Engineer: The surface in question belongs to a ParB/Sulfiredoxin domain-containing protein from Actinomycetota, perhaps only one domain of it. The binder covers two helical stretches and the loops beside them, a patch that mixes greasy side chains with charged ones. The target sequence is: MVAMVDFMSLEEQVDKDFTVARRRAWLRGLVRRVWGKAGGGKLLAFQEMRRSLGASGGIARGRSTVELERIVGSDGKSDWFDERFMPLRGLSRERWKRIDRALRLGAELPPVSLYKLGDAYFVRDGHHRVSVARFHGAEWIDAEVTEFWSPRAPEAPAPAREHPTGAATALAL
The binder is a nanobody, numbered straight along the chain shown. Its starting sequence is: EVQLVESGGGLVQTGDSLRLSCAASGSISDKAVQAWFRQAPGKQRELVARVRPGLSTLYADFAKVRFTISRDTAKQTVYLQMSSLRPEDTAVYYCAVVSADYEYWGQGTQVTVSS

Modelled complex:
Amino acid sequence: MVAMVDFMSLEEQVDKDFTVARRRAWLRGLVRRVWGKAGGGKLLAFQEMRRSLGASGGIARGRSTVELERIVGSDGKSDWFDERFMPLRGLSRERWKRIDRALRLGAELPPVSLYKLGDAYFVRDGHHRVSVARFHGAEWIDAEVTEFWSPRAPEAPAPAREHPTGAATALAL
Amino acid sequence: EVQLVESGGGLVQTGDSLRLSCAASGSISDKAVQAWFRQAPGKQRELVARVRPGLSTLYADFAKVRFTISRDTAKQTVYLQMSSLRPEDTAVYYCAVVSADYEYWGQGTQVTVSS
């Protein structure tokens, strides 16, 4: 959810964004400790999932637009983020803030690099971009996708779709 | 690697105009934002204006009427035209290039507006 900038400078807003993102992860972890499993949730580890599913080597699929909800893990850095890609301890505050500042200023973010296995995606590169995009409530992210195949993983639907925002939404209402 | 050099700052009186320039030593990606920031003593750095190819310009509220940002792509230069200057505009003005992967900052140019 994009925070409203009332009387705050860009730097104050970026600082607040990170604080709120960390608070989301902390609160989710607290709910799990009190009413569920201990600790915060973890991203799935790609190498473990690839091994357990017997996945074959990857095939480059090129650029596509991927639903953020299908990004469930990472190749490395699984301990830096909770299961919703909100930042935990160990994550560079300054790197997250740099990407948030770039987004708020209107820079065009480069595509992230994802591994695809069945219906699920795992971040190879661009973890902070995924985290910042999720923080702002984006539904989609541009990605370069490398697909792995496994006989035990279901076939994924086509990832490229038009963004749900914009003129189509306005006209339908 | 890109180096940014600001120029055009100085001491002026209330009501004066100044034009700041920011020359880049190399090509700047059209995905990056070129911007002016300022920092007054004891305050946080704040955005003044930003520009990117294919995007409308954005101005801070205090700058919307009095300041104009522009680009000369042939010269790899970004300008900030400041009009109707006030003492509260006194600050070091920084040119920046911002992207997801990098930030480049100039060393800053002092603007001082006397009453």
What holds the two together?

Analyst: Everything here, structures and outcomes alike, is computed; nothing has been measured. In the model, the target offers L10, E11 and E12 on one helix, R98 to L105 on another, and a loop from G106 to P110. The binder's V33, L47 and V98 sit against L105, and its R50 hydrogen-bonds through its side chain to L105's backbone. Charges pair at two places: binder R52 with target E108, and binder E103 with target R101. K31 meets E108 backbone to backbone. This starting design is the first "current lead"; each variant is compared with whichever design holds that place.

Engineer: Start with V33 in CDR1. What does V33M do?

Analyst: V33M is predicted to be very harmful, so the current lead stays. V33 nestles against the target's L105, G106 and A107. With M33 the model no longer settles on a reliable placement, so there are no new contacts to read. Both side chains are greasy, so the likelier problem is size: methionine is longer, and may not fit where valine does.

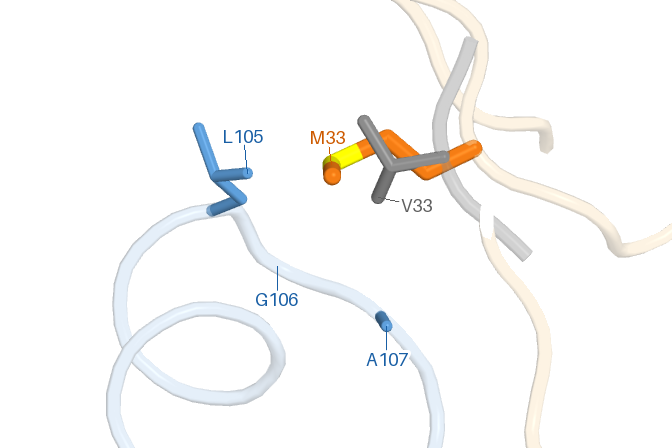
V33M laid onto the earlier pose, near target L105, G106 and A107; old side chain gray, new one orange, target residues blue. These views use one predicted model apiece and draw its polar contacts as dashes; only those that persist from model to model count as bonds in the text.

Engineer: Two positions earlier in the same loop, K31 becomes methionine. How does K31M fare?

Analyst: It outperforms the current lead in silico and replaces it, so M31 is carried forward. The backbone hydrogen bond with the target's E108 survives, as does the packing there, and M31 also reaches P110. A greasy side chain plausibly suits proline better than a charged lysine does.

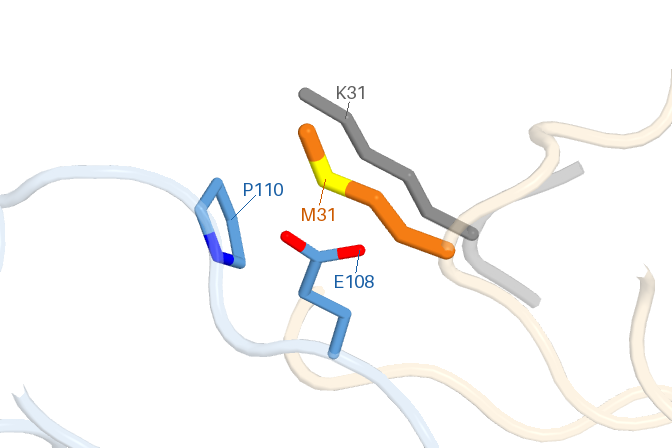
K31M beside target E108 and P110.

Engineer: Next is a pair, D30S in CDR1 and D101E in CDR3. Does the variant hold up?

Analyst: It is less likely to bind than the current lead, by the model, and is dropped. Residue 30 has no steady contact before or after. E101 gains packing on the target's P110, where D101 only grazed it. Elsewhere, though, M31 loses its backbone bond with E108, A100 loses its backbone bond to R98, V33 slips off G106, and the binder's R45 comes close to the target's R101, like charge facing like. Those losses probably outweigh the gain, but the pair can't say which mutation causes them.

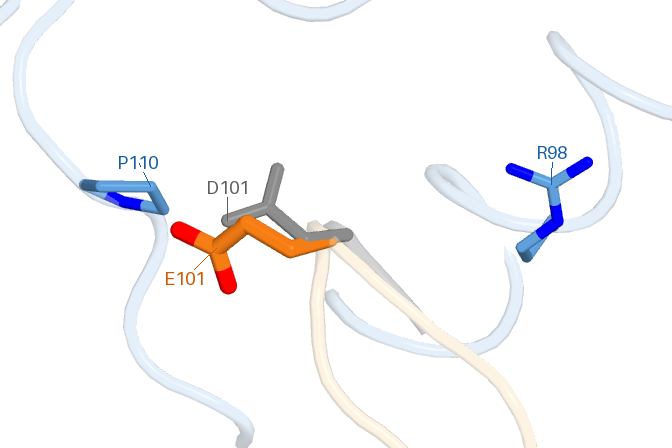
D101E beside target R98 and P110.

Engineer: A wider change now: R50K/L55F in CDR2 with V98N/Y102P in CDR3.

Analyst: This variant underperforms badly in silico, and the lead is unchanged. R50 had its side-chain bond to L105's backbone, L55 lay on G106, V98 packed on A102 and L105, and Y102 only brushed R98. None of these can be traced in the variant, which has no dependable pose. Polar asparagine replacing valine in a greasy spot is one plausible cause among four mutations.

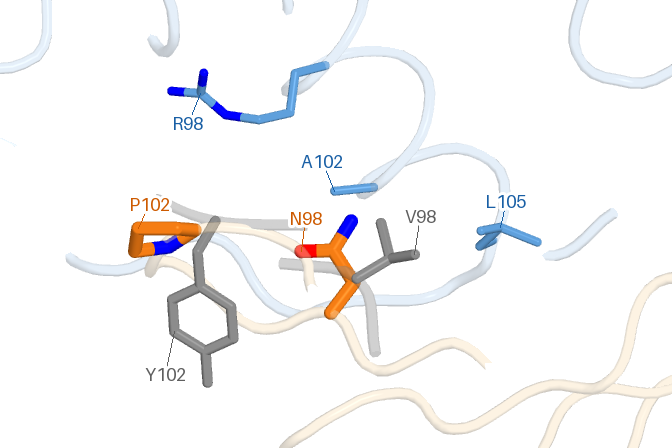
V98N and Y102P laid onto the earlier pose, near target R98, A102 and L105.

Engineer: What if M31 becomes histidine, alongside Y102D?

Analyst: M31H/Y102D is predicted to be harmful, so M31 and Y102 stay. H31 keeps the backbone bond with E108 and even adds a side-chain hydrogen bond to it, but gives up P110. D102 touches R98 as lightly as Y102 did, while neighboring A100 loses its backbone bond to R98. Histidine is more polar than methionine, which may explain the lost proline contact; the two mutations remain unseparated.

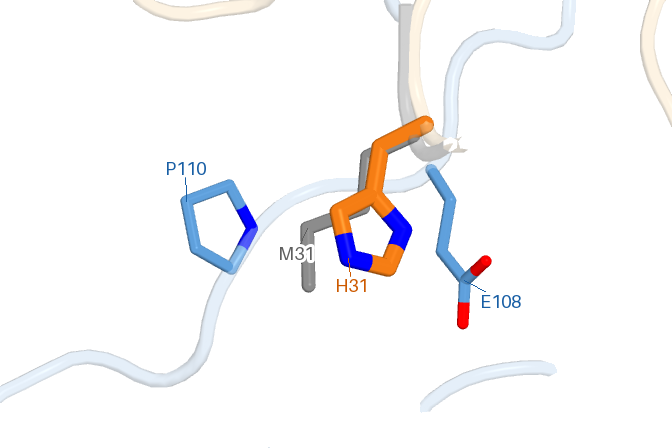
M31H beside target E108 and P110.

Engineer: Four more together: V33F, R52K, L55V and A100R.

Analyst: By the model, this variant is far less likely to bind, and none of the four is kept. In the lead, V33 packs on L105, G106 and A107, R52 pairs with E108 and bonds to G106's backbone, L55 lies on G106, and A100 sits by R129 with a backbone bond to R98. The variant yields no trustworthy arrangement to compare. Placing an arginine at 100, close to two target arginines, invites charge repulsion, though the blame can't be assigned.

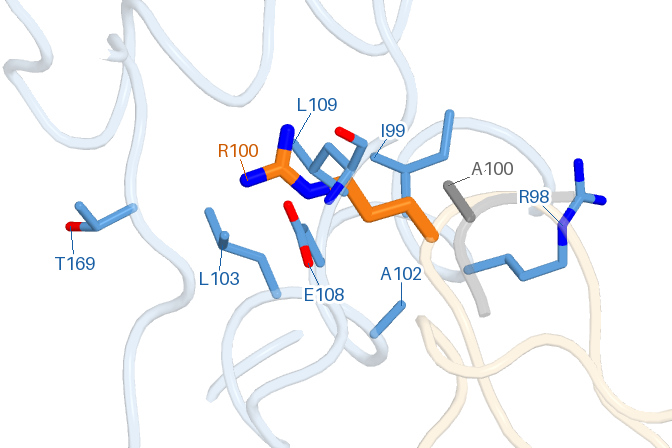
A100R laid onto the earlier pose, near target R98, I99, A102, L103, E108, L109 and T169.

Engineer: D30S and D101E return, this time with R52K and S56P. Does the company matter?

Analyst: It seems to: the foursome outperforms the current lead in silico and takes over, so S30, K52, P56 and E101 are all carried forward. K52 keeps the salt bridge with the target's E108 and packs on it and G106, though it gives up R52's bond to G106's backbone and its packing on A107. S30 now brushes E108, and E101 packs on P110. P56 touches nothing. In the framework, L47 gains L10, while F37 loses L105 and Q44 loses E12. Removing D30's negative charge near E108 may help, but the gain belongs to the set.

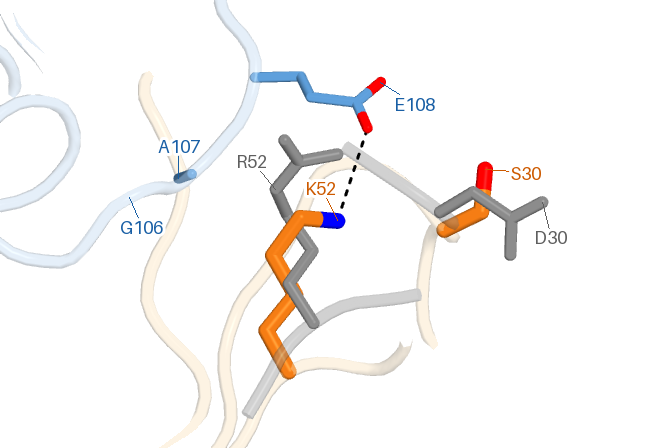
R52K and D30S beside target G106, A107 and E108.

Engineer: Then K52 on its own: K52H?

Analyst: K52H is predicted to be strongly harmful and is rejected. K52 had been paired with E108 and packed on G106; H52 leaves the model without a confident placement. Histidine is shorter and usually uncharged, so it is a weaker partner for a glutamate.

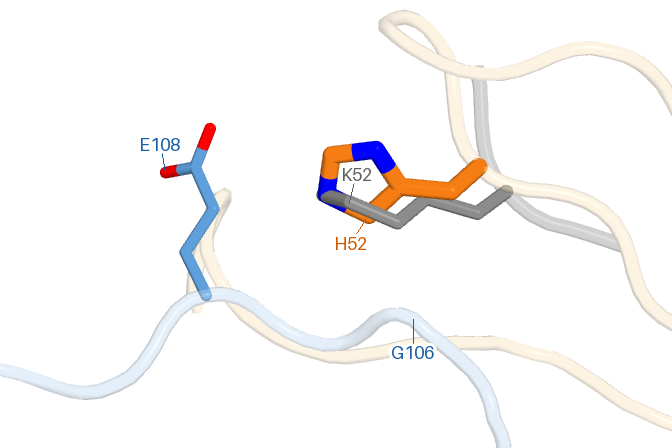
K52H beside target G106 and E108.

Engineer: Histidine at 31 comes back, with P56L, L58I and E103D.

Analyst: M31H/P56L/L58I/E103D falls far behind the current lead in silico, which stands. H31 again bonds to E108 through backbone and side chain, and again loses P110. D103 keeps both the packing on R98 and the salt bridge with R101. Positions 56 and 58 touch nothing before or after, yet L47 loses L10 and L55 loses G106. The lost greasy contacts fit the direction of the result, but hardly its size.

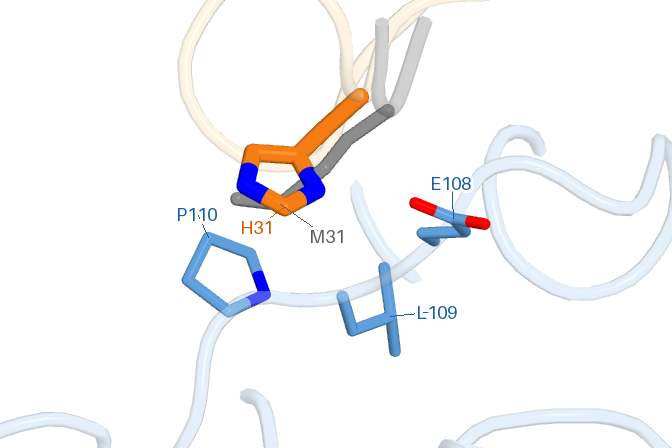
M31H beside target E108, L109 and P110.

Engineer: V33 again, more gently: V33I, with L58S.

Analyst: Even so, the model makes this variant much less likely to bind, and the lead keeps V33 and L58. I33 holds L105 and A107 and adds G106, and A100 gains P110. But M31 loses every contact it had: the backbone bond with E108 and the packing on E108 and P110. Isoleucine's extra bulk could be displacing the loop, although L58S, which has no contact of its own, can't be excluded.

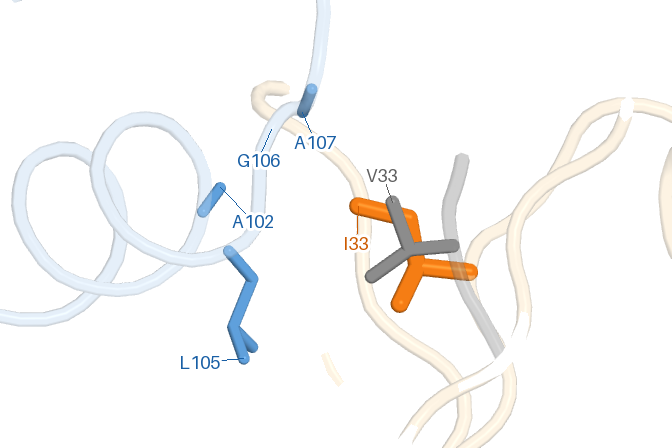
V33I beside target A102, L105, G106 and A107.

Engineer: Q34E and T57N both sit away from the target. Do they register at all?

Analyst: They do. Q34E/T57N is predicted to be helpful and becomes the current lead, carrying E34 and N57 forward. Neither position has a steady target contact before or after, so the contacts don't explain the gain, and the pair doesn't show which mutation matters.

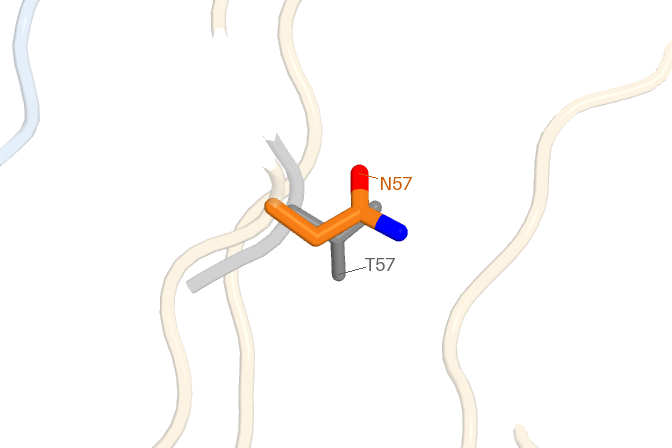
T57N, with no target residue close enough to be drawn.

Engineer: Now K52P with three CDR3 mutations, S99A, A100I and Y102N.

Analyst: This variant underperforms by a wide margin in silico and goes no further. I100 gathers packing on I99, L103, L109, P110 and R129, but the backbone bond to R98 is gone. P52 packs on G106 and loses the salt bridge with E108. A99 and N102 matter little by contact, both losing a light touch on R98, while E101 drops P110 and L47 drops L10. Proline carries no charge to answer E108, a likely part of the cost. Extra packing evidently does not guarantee a better prediction.

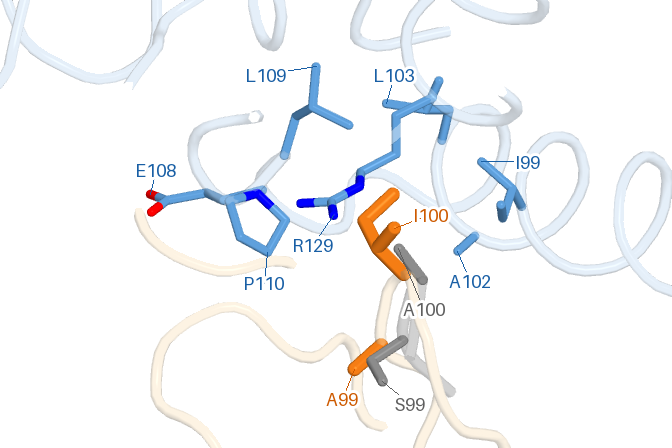
A100I and S99A beside target I99, A102, L103, E108, L109, P110 and R129.

Engineer: K52R restores the original arginine, alone. Is it harmless?

Analyst: No, it is predicted to be harmful, though less drastically than K52H, and K52 remains. The contacts don't show why: R52 keeps the packing and salt bridge with E108 and regains a side-chain bond to G106's backbone.

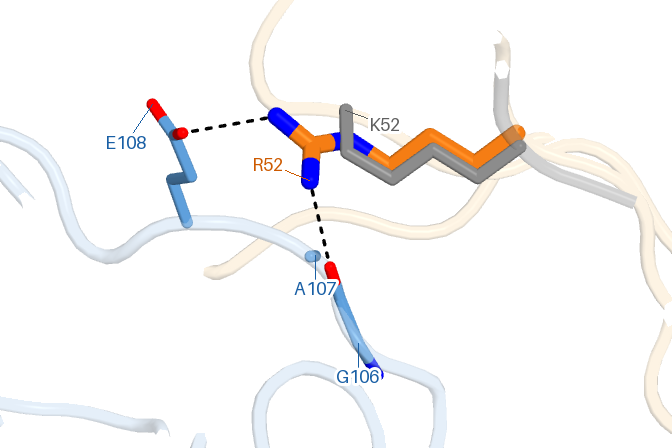
K52R beside target G106, A107 and E108.

Engineer: CDR3 once more: V98A, S99T, E101D and Y102S.

Analyst: The model rates this variant far less likely to bind, and the lead is untouched. V98's packing on A102 and L105 and E101's on P110 can't be followed into it, as no reliable pose emerges. Alanine and aspartate are both smaller than what they replace, so contact may simply be lost, but four mutations share the result.

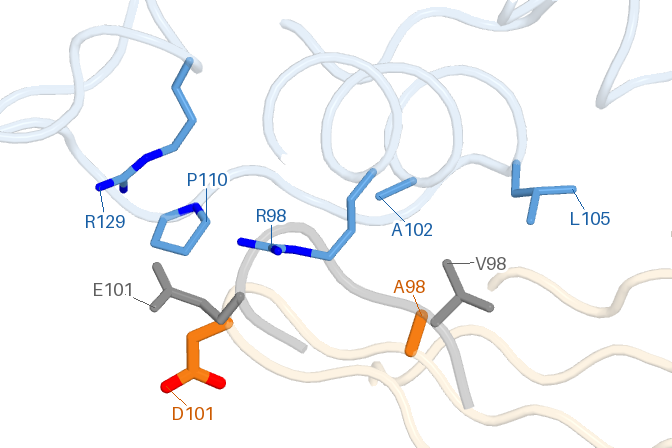
V98A and E101D laid onto the earlier pose, near target R98, A102, L105, P110 and R129.

Engineer: And R50Y/L55A with V98N/Y102Q?

Analyst: Predicted to be severely harmful, and discarded. R50 bonds to L105's backbone and V98 packs on A102 and L105, whereas L55 and Y102 only graze G106 and R98. The variant has no confident pose. Asparagine at 98 again puts a polar group among greasy neighbors, a plausible but unisolated fault.

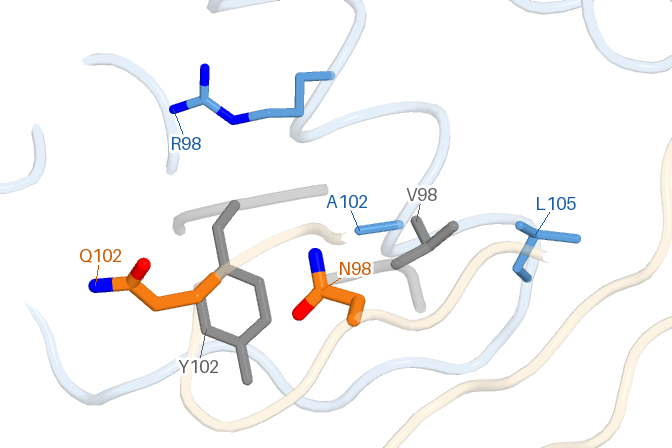
V98N and Y102Q laid onto the earlier pose, near target R98, A102 and L105.

Engineer: What of tyrosines at 31 and 98, with R50K and K52R?

Analyst: M31Y/R50K/K52R/V98Y trails the current lead heavily in silico, and nothing is kept. It alters four contact residues at once, those meeting E108 and P110, L105, E108, and A102 with L105, and the model finds no dependable arrangement. K52R alone was harmful, but less so. The large tyrosines may be too bulky, though R50K is equally entangled.

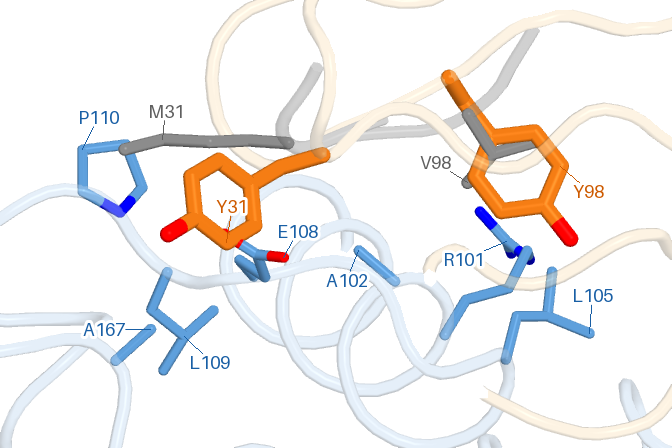
M31Y and V98Y laid onto the earlier pose, near target R101, A102, L105, E108, L109, P110 and A167.

Engineer: Last, R50M with K52T.

Analyst: This one too is far less likely to bind, by the model, so the lead stands. R50's bond to L105's backbone and K52's salt bridge with E108 have no counterpart in a variant without a trustworthy pose. Both mutations remove a positive charge, which at 52 leaves E108 unanswered.

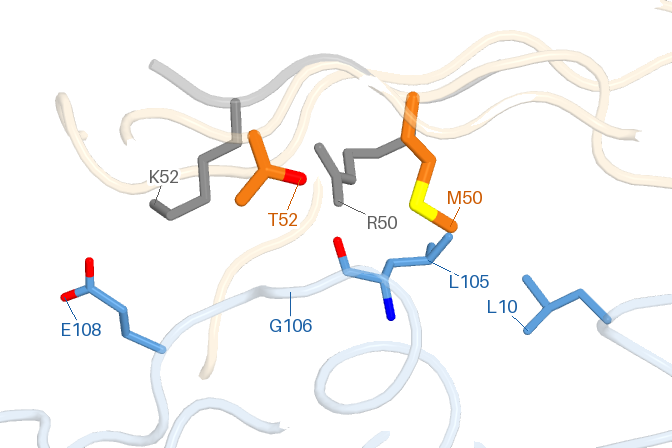
K52T and R50M laid onto the earlier pose, near target L10, L105, G106 and E108.

Engineer: So which design finishes as the lead?

Analyst: The one carrying D30S/K31M/Q34E/R52K/S56P/T57N/D101E, predicted to be far better than the start, with a confident modelled interface. Its sequence is: EVQLVESGGGLVQTGDSLRLSCAASGSISSMAVEAWFRQAPGKQRELVARVKPGLPNLYADFAKVRFTISRDTAKQTVYLQMSSLRPEDTAVYYCAVVSAEYEYWGQGTQVTVSS

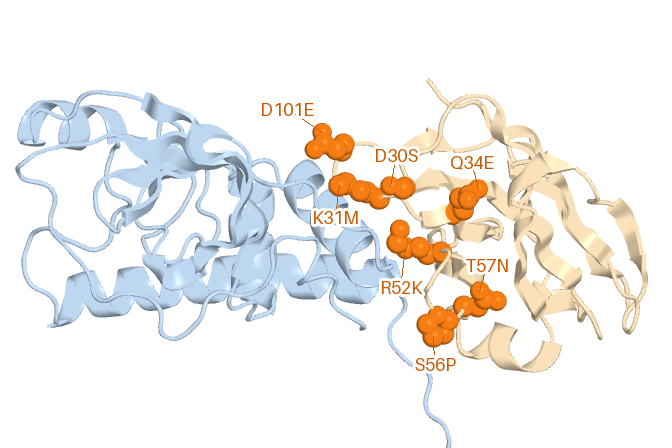
The whole final complex, target pale blue and binder pale orange, with side chains that differ from the start as orange spheres.

Engineer: What does this target want from a binder?

Analyst: The predictions favor a compact greasy center with charges matched around it. At 33 they favor valine: methionine failed alone, and phenylalanine and isoleucine failed in company. V98 belongs against A102 and L105; asparagine, alanine and tyrosine all sat in losing sets. At 31, methionine beat lysine outright, while histidine and tyrosine lost only alongside other mutations.

Position 52 needs a positive charge facing E108, and lysine is favored over arginine and histidine, each tested alone. R50 looks worth keeping for its bond to L105's backbone, though its replacements were never isolated. E103 answers R101, and E101 lies on P110, with mixed evidence for the latter. A100 seems best left small.

What to avoid, then, is bulk at 33, loss of charge at 52, and, more tentatively, polar groups at 98 or added positive charge near R98 and R129. And Q34E/T57N is a reminder that a predicted gain can come from residues that never touch the target.